Side-chain changes in a minibinder designed against Legionella TnpA transposase

Target sequence, TnpA transposase (possibly a single domain): MPKYHLILNLPGFSIVKVRGYQPLILEVTYNRLARCSHCQSKRVRKKSSYIRRVHHELIGHRRSILRFKAYKLYCHTCYRYGNQQFPGINKHQRATWRAQAAVFHEHSRGVSQKDLSERYKQGKATIERWYQRHYEEQHRELINKPCPIVLGIKE

Starting binder, 69 residues: DEEKELLKLIEKYQGYLILENFKRVIKEEKDYKEYIESLKLLIELSKDKKELEILKKMYKFFIKKLKSQ

Computed backbone of the complex, before any changes:
């Protein structure tokens, strides 16, 4: 059920259940077909499952944690195992891209890293790491776009 | 006007996710119904008076936009 995907803003995820108060626990499902992380083949089998818990951005003033089932996959095309990948959530990260973006933009507006650490219940080093990851993604995105030298006046 | 005032309130009291989605919905002018449903959920979950005031203003704003289509 894709209802409420706008408050997640994560491709392919839907909210199944909301529980808790602080933090909010968002029980979500990923509704897109799994693909091999090595060759992108659809010819994969779900071999085992595990639960991921990932920090999302604040909903109002409350912390939110996504909880969802993920799979280890076996690919029948390239004969490799791999963990399922999700747009907006990196394999080994405990925060969504949205949470990292939120930290970056709030800090850019003058919210201290100490305040962000308190809001997210995360250490100062973690907040700095989230900030740097988003900065790096913004830099990488700019490098990969064509430069419109002819237009030169774009903001 | 009403849109600009609401944007200022959202930036002050809501997270980046809600602000980004507000801007996107206005720009695309086609996800009003789904965003209204998301606002209903946020209103149901909120226990903060200032947050509720902002969410209800957003709800009223998009209800007006939907009716004027």
């Amino acid at each position: 059920m894709p209802k409420y995907h706008l408050i997640l803003n994560l491709p392919g995820f839907s909210i199944v259940k909301v529980r808790g108060y602080q933090p909010l626990i968002l029980e979500v499902t990923y509704n897109r077909l799994a693909r091999c992380s090595h060759c992108q083949s659809k010819r994969v089998r779900k071999k085992s499952s595990y639960i991921r818990r990932v920090h999302h951005e604040l909903i109002g003033h409350r912390r939110s944690i996504l909880r969802f089932k993920a799979y280890k996959l076996y690919c029948h095309t390239c004969y490799r195992y791999g963990n399922q990948q999700f747009p907006g959530i990196n394999k080994h990260q405990r925060a969504t891209w949205r949470a990292q973006a939120a930290v970056f933009h709030e800090h850019s507006r003058g919210v201290s890293q100490k305040d962000l650490s308190e809001r997210y219940k995360q250490g100062k080093a973690t907040i700095e790491r989230w900030y740097q990851r988003h900065y790096e993604e913004q830099h990488r995105e700019l490098i990969n776009k064509p430069c419109p030298i002819v237009l030169g006046i774009k903001e | 006007d009403e849109e600009k005032e609401l944007l200022k309130l959202i930036e002050k009291y809501q997270g980046y996710l809600i602000l980004e989605n507000f801007k996107r919905v206005i720009k695309e002018e086609k996800d009003y119904k789904e965003y209204i449903e998301s606002l209903k959920l946020l209103i149901e979950l909120s226990k903060d008076k200032k947050e509720l005031e902002i969410l209800k203003k957003m709800y009223k704003f998009f209800i007006k936009k939907l009716k004027s289509q």

The site comprises the target's N-terminal residues, V18 and Y21, the E57 to R62 loop, and a helical face from R98 to R109. Initially, binder helix 2 meets target I7, E57 and the helical face, while helix 3 lies along target Y4 to L6 and reaches the loop. All structures and binding effects here are predicted by computation, and none has been measured. Changes refer to binder residues, and each candidate is compared with its parent, the best design so far.

R24->I + L42->R alters a helix 2 arginine that grazes target L6 and a helix 3 leucine resting on target I59. The modelled interaction gets weaker, and the binder cannot be placed reliably. A charge on a hydrophobic patch is a plausible cause, though neither change is tested alone.

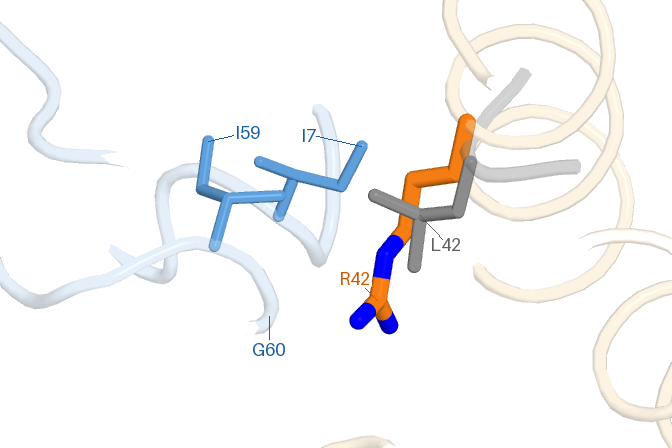
L42->R near target I7, I59 and G60, with the old side chain gray, the new one orange and target residues blue. Each close-up shows one of several predicted models, with close polar atoms joined by dashes; a bond that most other predictions lack is treated as absent in the text.

Q14->N shortens a helix 1 amide that brushes target G60. The prediction is essentially unchanged, so the parent stays. Asparagine skims target G60, E106, R109 and R119, apparently too lightly to matter.

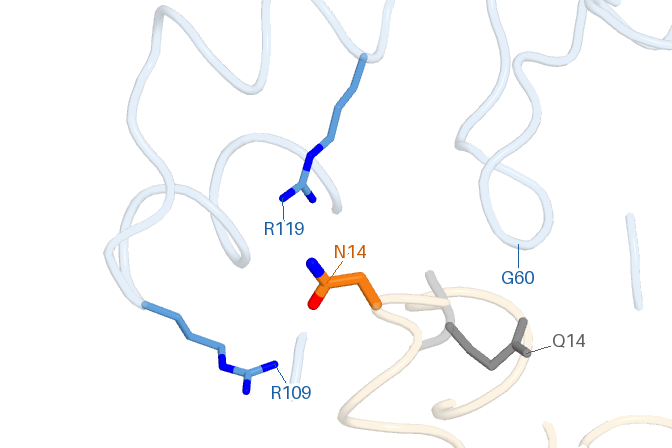
Q14->N with target G60, R109 and R119.

L17->S replaces a helix 2 leucine that lies against target I7, N9 and E57 and hydrogen-bonds to E57 through its backbone. This candidate comes out ahead in the prediction and becomes the parent. Serine keeps the backbone bond and adds hydrogen bonds to target N9 and E57. A small hydroxyl probably suits these polar neighbors better than a bulky hydrocarbon does.

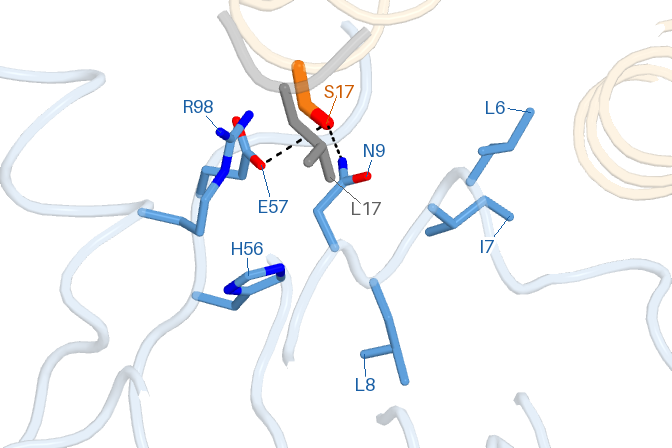
L17->S among target residues including I7, N9, E57 and R98.

Q14->L + S38->E changes the glutamine near target G60 and a helix 3 serine now touching target I7. The modelled interaction gets stronger, and both changes are kept. L14 makes only glancing contact, whereas E38 lies along target Y4, L6 and I7 and hydrogen-bonds to the backbone of H5, L6 and I7. A carboxylate reaching exposed backbone amides could explain the gain, even as binder E20 loses its salt bridge to target R98, but its share is not isolated.

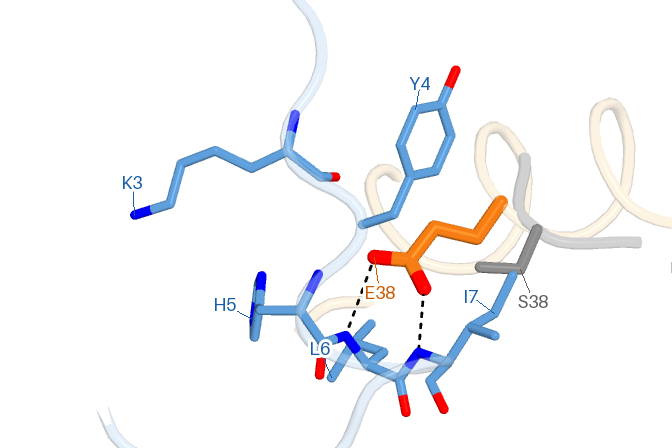
S38->E beside target K3 through I7.

Y13->W enlarges a helix 1 residue that has a backbone hydrogen bond with target H61. The candidate falls behind in the prediction. Tryptophan loses that bond and only brushes target G60, perhaps because the larger ring fits poorly beside the loop.

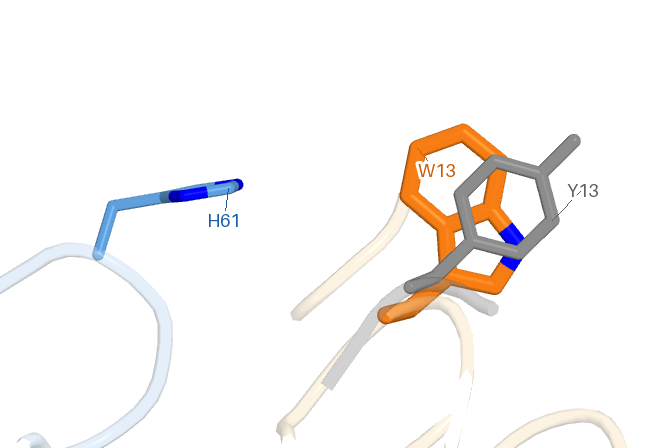
Y13->W with target H61.

E11->T + E38->S removes a helix 1 salt bridge to target R109 and the glutamate bonded to the target's N-terminal backbone. A weaker modelled interaction results. T11 has no stable contact, and S38 touches only target I7. Both seem too short to replace the glutamates, though the cost cannot be divided between them.

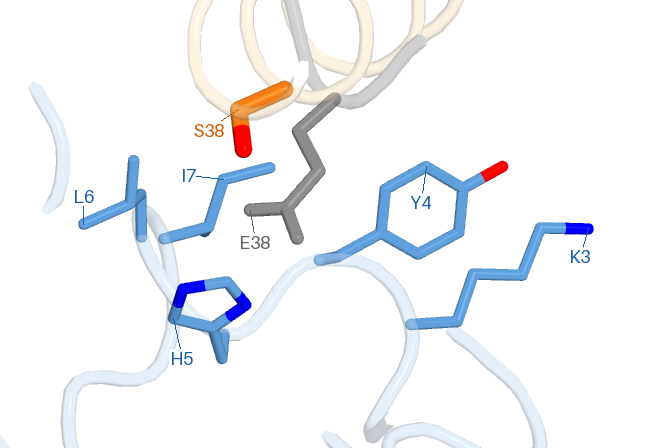
E38->S beside target K3 through I7.

L14->M + L42->V exchanges leucines that skim target G60 and H61 and rest on target I7, respectively. The prediction puts this pair behind the parent. M14 still brushes target G60 and V42 still meets I7, so the contacts offer little explanation.

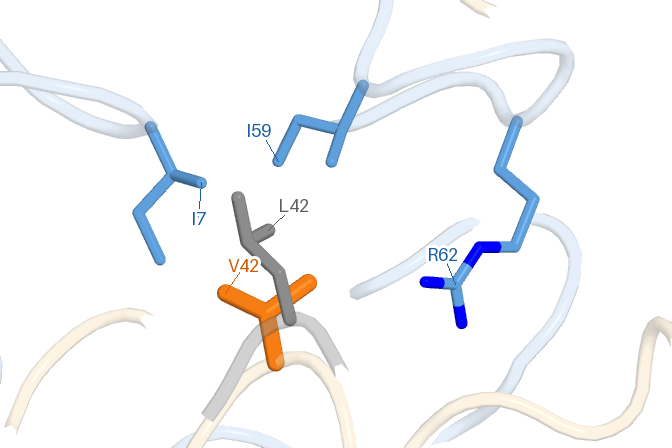
L42->V with target I7, I59 and R62.

Y16->L + L45->I replaces a helix 2 tyrosine lying on target A102, H105 and E106, and a helix 3 leucine that touches target V18 and bonds to R62 through its backbone. The modelled interaction strengthens, making this the parent. The binder shifts: L16 settles against target A101, A102 and H105 and gains a backbone hydrogen bond with E57, while I45 meets target L24 and keeps the R62 bond. Binder E11 and S17 gain hydrogen bonds to target H105 and R98, respectively. The smaller leucine may let helix 2 seat better on the alanines, although the isoleucine could also contribute.

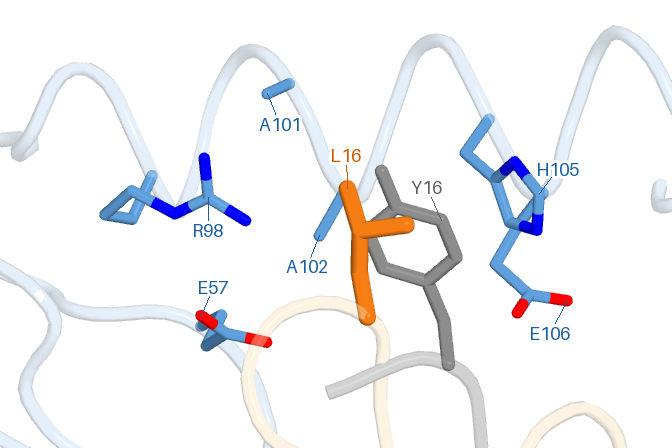
Y16->L with target residues including E57, A101, A102 and H105.

D31->N + S46->T + K47->V alters three loop residues: D31 has no stable contact, S46 grazes target R62, and K47 leans on target Y21. The candidate comes out ahead in the prediction, and all three are carried forward. Their own partners stay the same, but binder E38 and L41 now reach target K3 and I45 reaches Y4, while the salt bridge from binder E11 to target R109 is lost. Helix 3 may be seated better, with no single change clearly responsible.

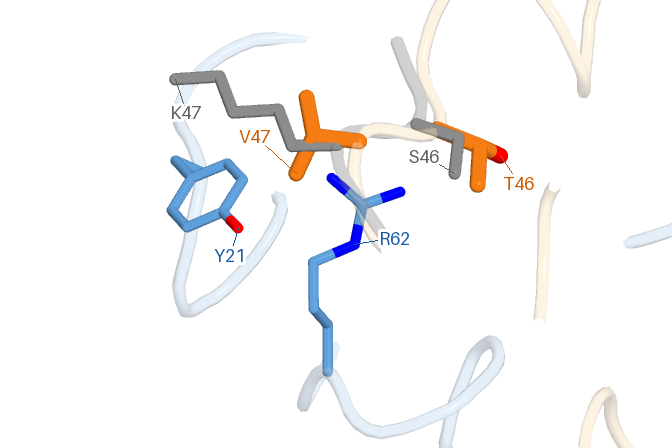
K47->V + S46->T with target Y21 and R62.

K12->E + E37->N reverses a helix 1 charge that brushes target R109 and neutralizes a helix 3 glutamate with no lasting contact. The modelled interaction gets much weaker. The binder moves, leaving E12 grazing target H61 and N37 still free. Binder E11 regains its salt bridge but loses its bond to target H105, and L16 loses its backbone bond with target E57.

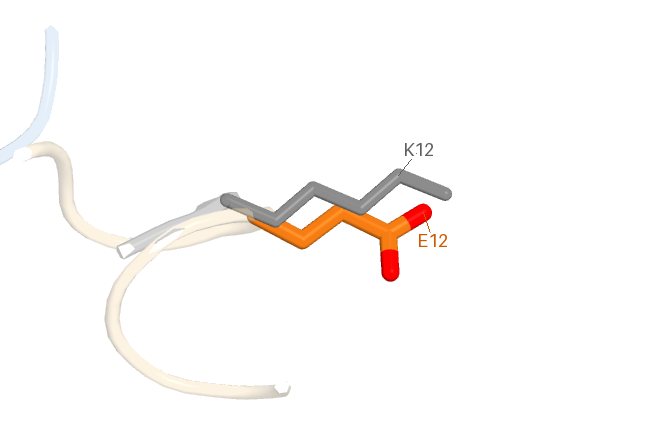
K12->E, with the old binder laid onto the new pose and no target residue close enough to draw.

K12->E alone changes just the lysine beside target R109. It lands far behind in the prediction. E12 has no stable contact, and the binder again shifts and loses the bonds from E11 to target H105 and L16 to target E57. This change thus suffices for the loss, apparently by disturbing the overall placement.

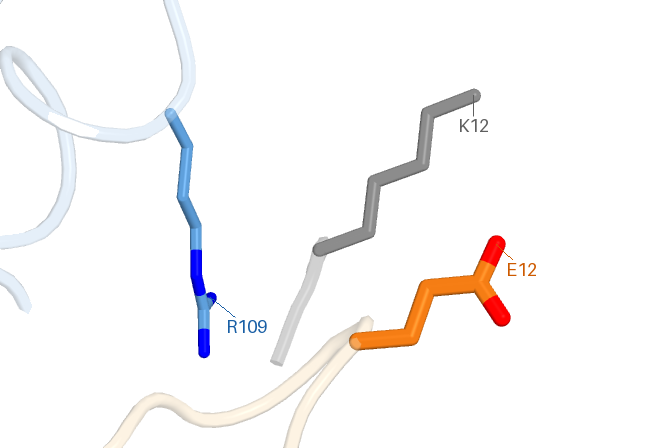
K12->E with target R109.

E37->N alone changes just the uncontacted helix 3 glutamate. The modelled interaction holds about level, and the parent is retained. N37 also stays clear of the target, which probably explains the tolerance.

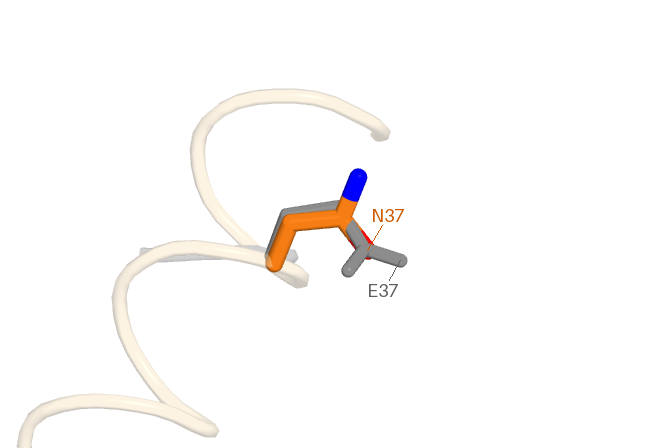
E37->N, with no target residue close enough to draw.

K12->E + E29->N pairs the charge reversal near target R109 with a change at a loop glutamate that has no steady partner. The prediction scarcely moves, and neither change is kept. E12 brushes target R109, N29 remains free, and the pose holds. Glutamate at 12 is therefore not always harmful. Removing another acid might offset its charge, but E37->N does not do so, and the contacts leave the difference unexplained.

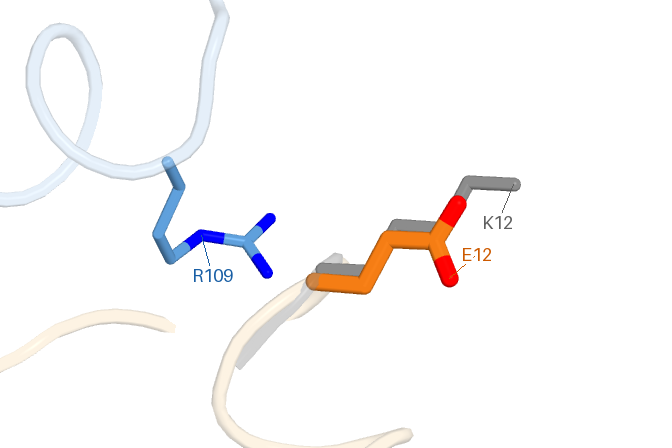
K12->E with target R109.

I18->T + L39->P replaces a helix 2 isoleucine resting on target I7 and a helix 3 leucine grazing target L6. The modelled interaction weakens sharply. T18 only skims target L6 and I7, P39 sits against L6, and the shifted binder loses its bonds from E11 to target H105 and L16 to target E57. Reduced hydrophobic contact and a proline distorting the helix are both plausible causes.

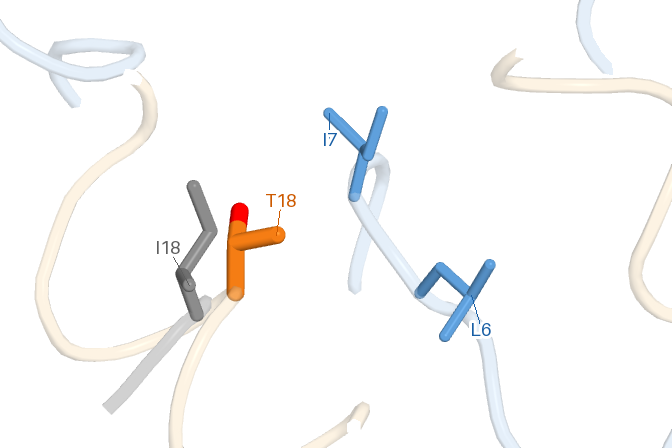
I18->T with target L6 and I7.

S17->G + Y35->I + L41->Y changes the serine bonded to target E57 and R98, along with helix 3 residues touching target L6 (Y35) and K3 and Y4 (L41). The prediction places it far behind. I35 meets target H5 and L6, and Y41 hydrogen-bonds to the backbone of target V18, but G17 retains only faint contacts and binder L16 loses its E57 bond. Losing the hydroxyl and loosening helix 2 with glycine may account for this, though the other changes could share responsibility.

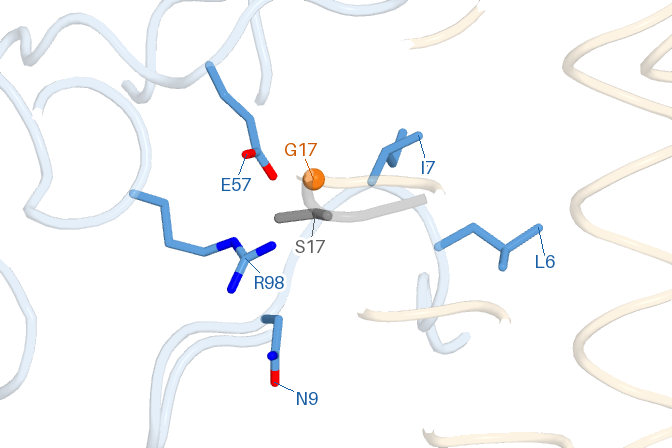
S17->G with target L6, I7, N9, E57 and R98.

E20->V + E34->M removes a helix 2 salt bridge to target R98, present again in this parent, and a helix 3 glutamate that touches target M1 and hydrogen-bonds to H5. The modelled interaction is much weaker. V20 has no stable contact, M34 rests on target P2, and the binder shifts, again losing the E11 and L16 bonds. The nonpolar replacements probably cannot stand in for acids facing arginine and histidine.

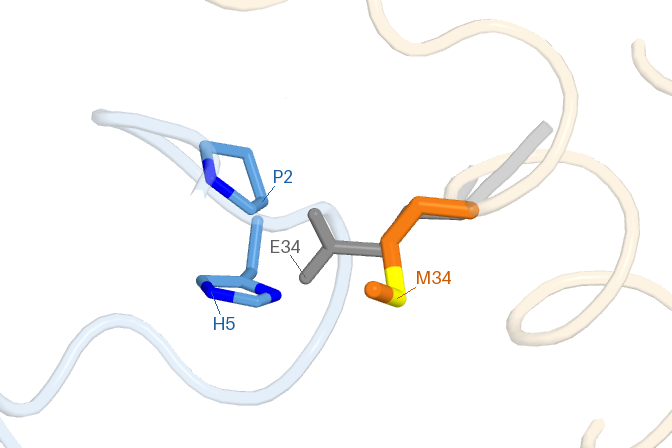
E34->M with target P2 and H5, the old binder laid onto the new pose.

K12->Q + Y13->D alters helix 1 residues that lightly touch target R109 (K12) and G60 and H61 (Y13). This pair comes out far behind in the prediction. Q12 loses contact, and although D13 gains a backbone hydrogen bond with target H61, the binder moves and the same E11 and L16 bonds disappear. The H61 bond alone seems unable to secure a good placement.

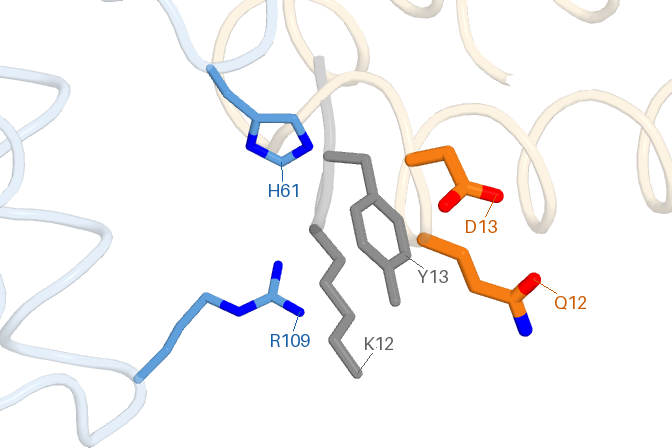
K12->Q + Y13->D with target H61 and R109.

The best design combines Q14->L + Y16->L + L17->S + D31->N + S38->E + L45->I + S46->T + K47->V. Its modelled interaction is far stronger than the starting binder's, and its interface is predicted with confidence.

Final binder: DEEKELLKLIEKYLGLSILENFKRVIKEEKNYKEYIEELKLLIEITVDKKELEILKKMYKFFIKKLKSQ

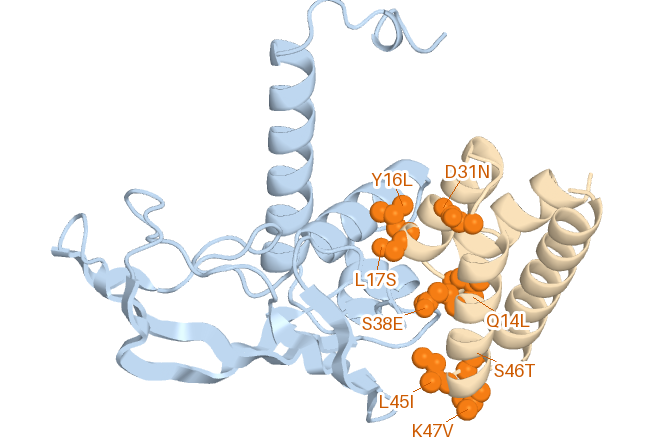
The final complex, with the target pale blue, the binder pale orange and side chains that differ from the start as orange spheres.

The predictions favor a small hydroxyl at binder position 17, bonding to target E57 and R98, which is the one gain traced to a single change. They also favor designs with leucine at 16 against target A101, A102 and H105, and glutamates at 11 for target H105, at 20 for R98, at 34 for H5 and at 38 for the N-terminal backbone. Hydrophobic binder residues I18, Y35, L41, L42 and I45 cover target K3 to I7, V47 rests on target Y21, and L14 and E51 hydrogen-bond to target G60 and H61, respectively.

The predictions disfavor tryptophan at binder position 13 and, less consistently, glutamate at 12. On evidence from combined changes, they also argue against glycine at 17, threonine at 18, proline at 39, arginine or valine at 42, and loss of the interface glutamates. Every large predicted loss breaks the backbone bond between binder L16 and target E57, suggesting that the seating of helix 2 is especially worth preserving.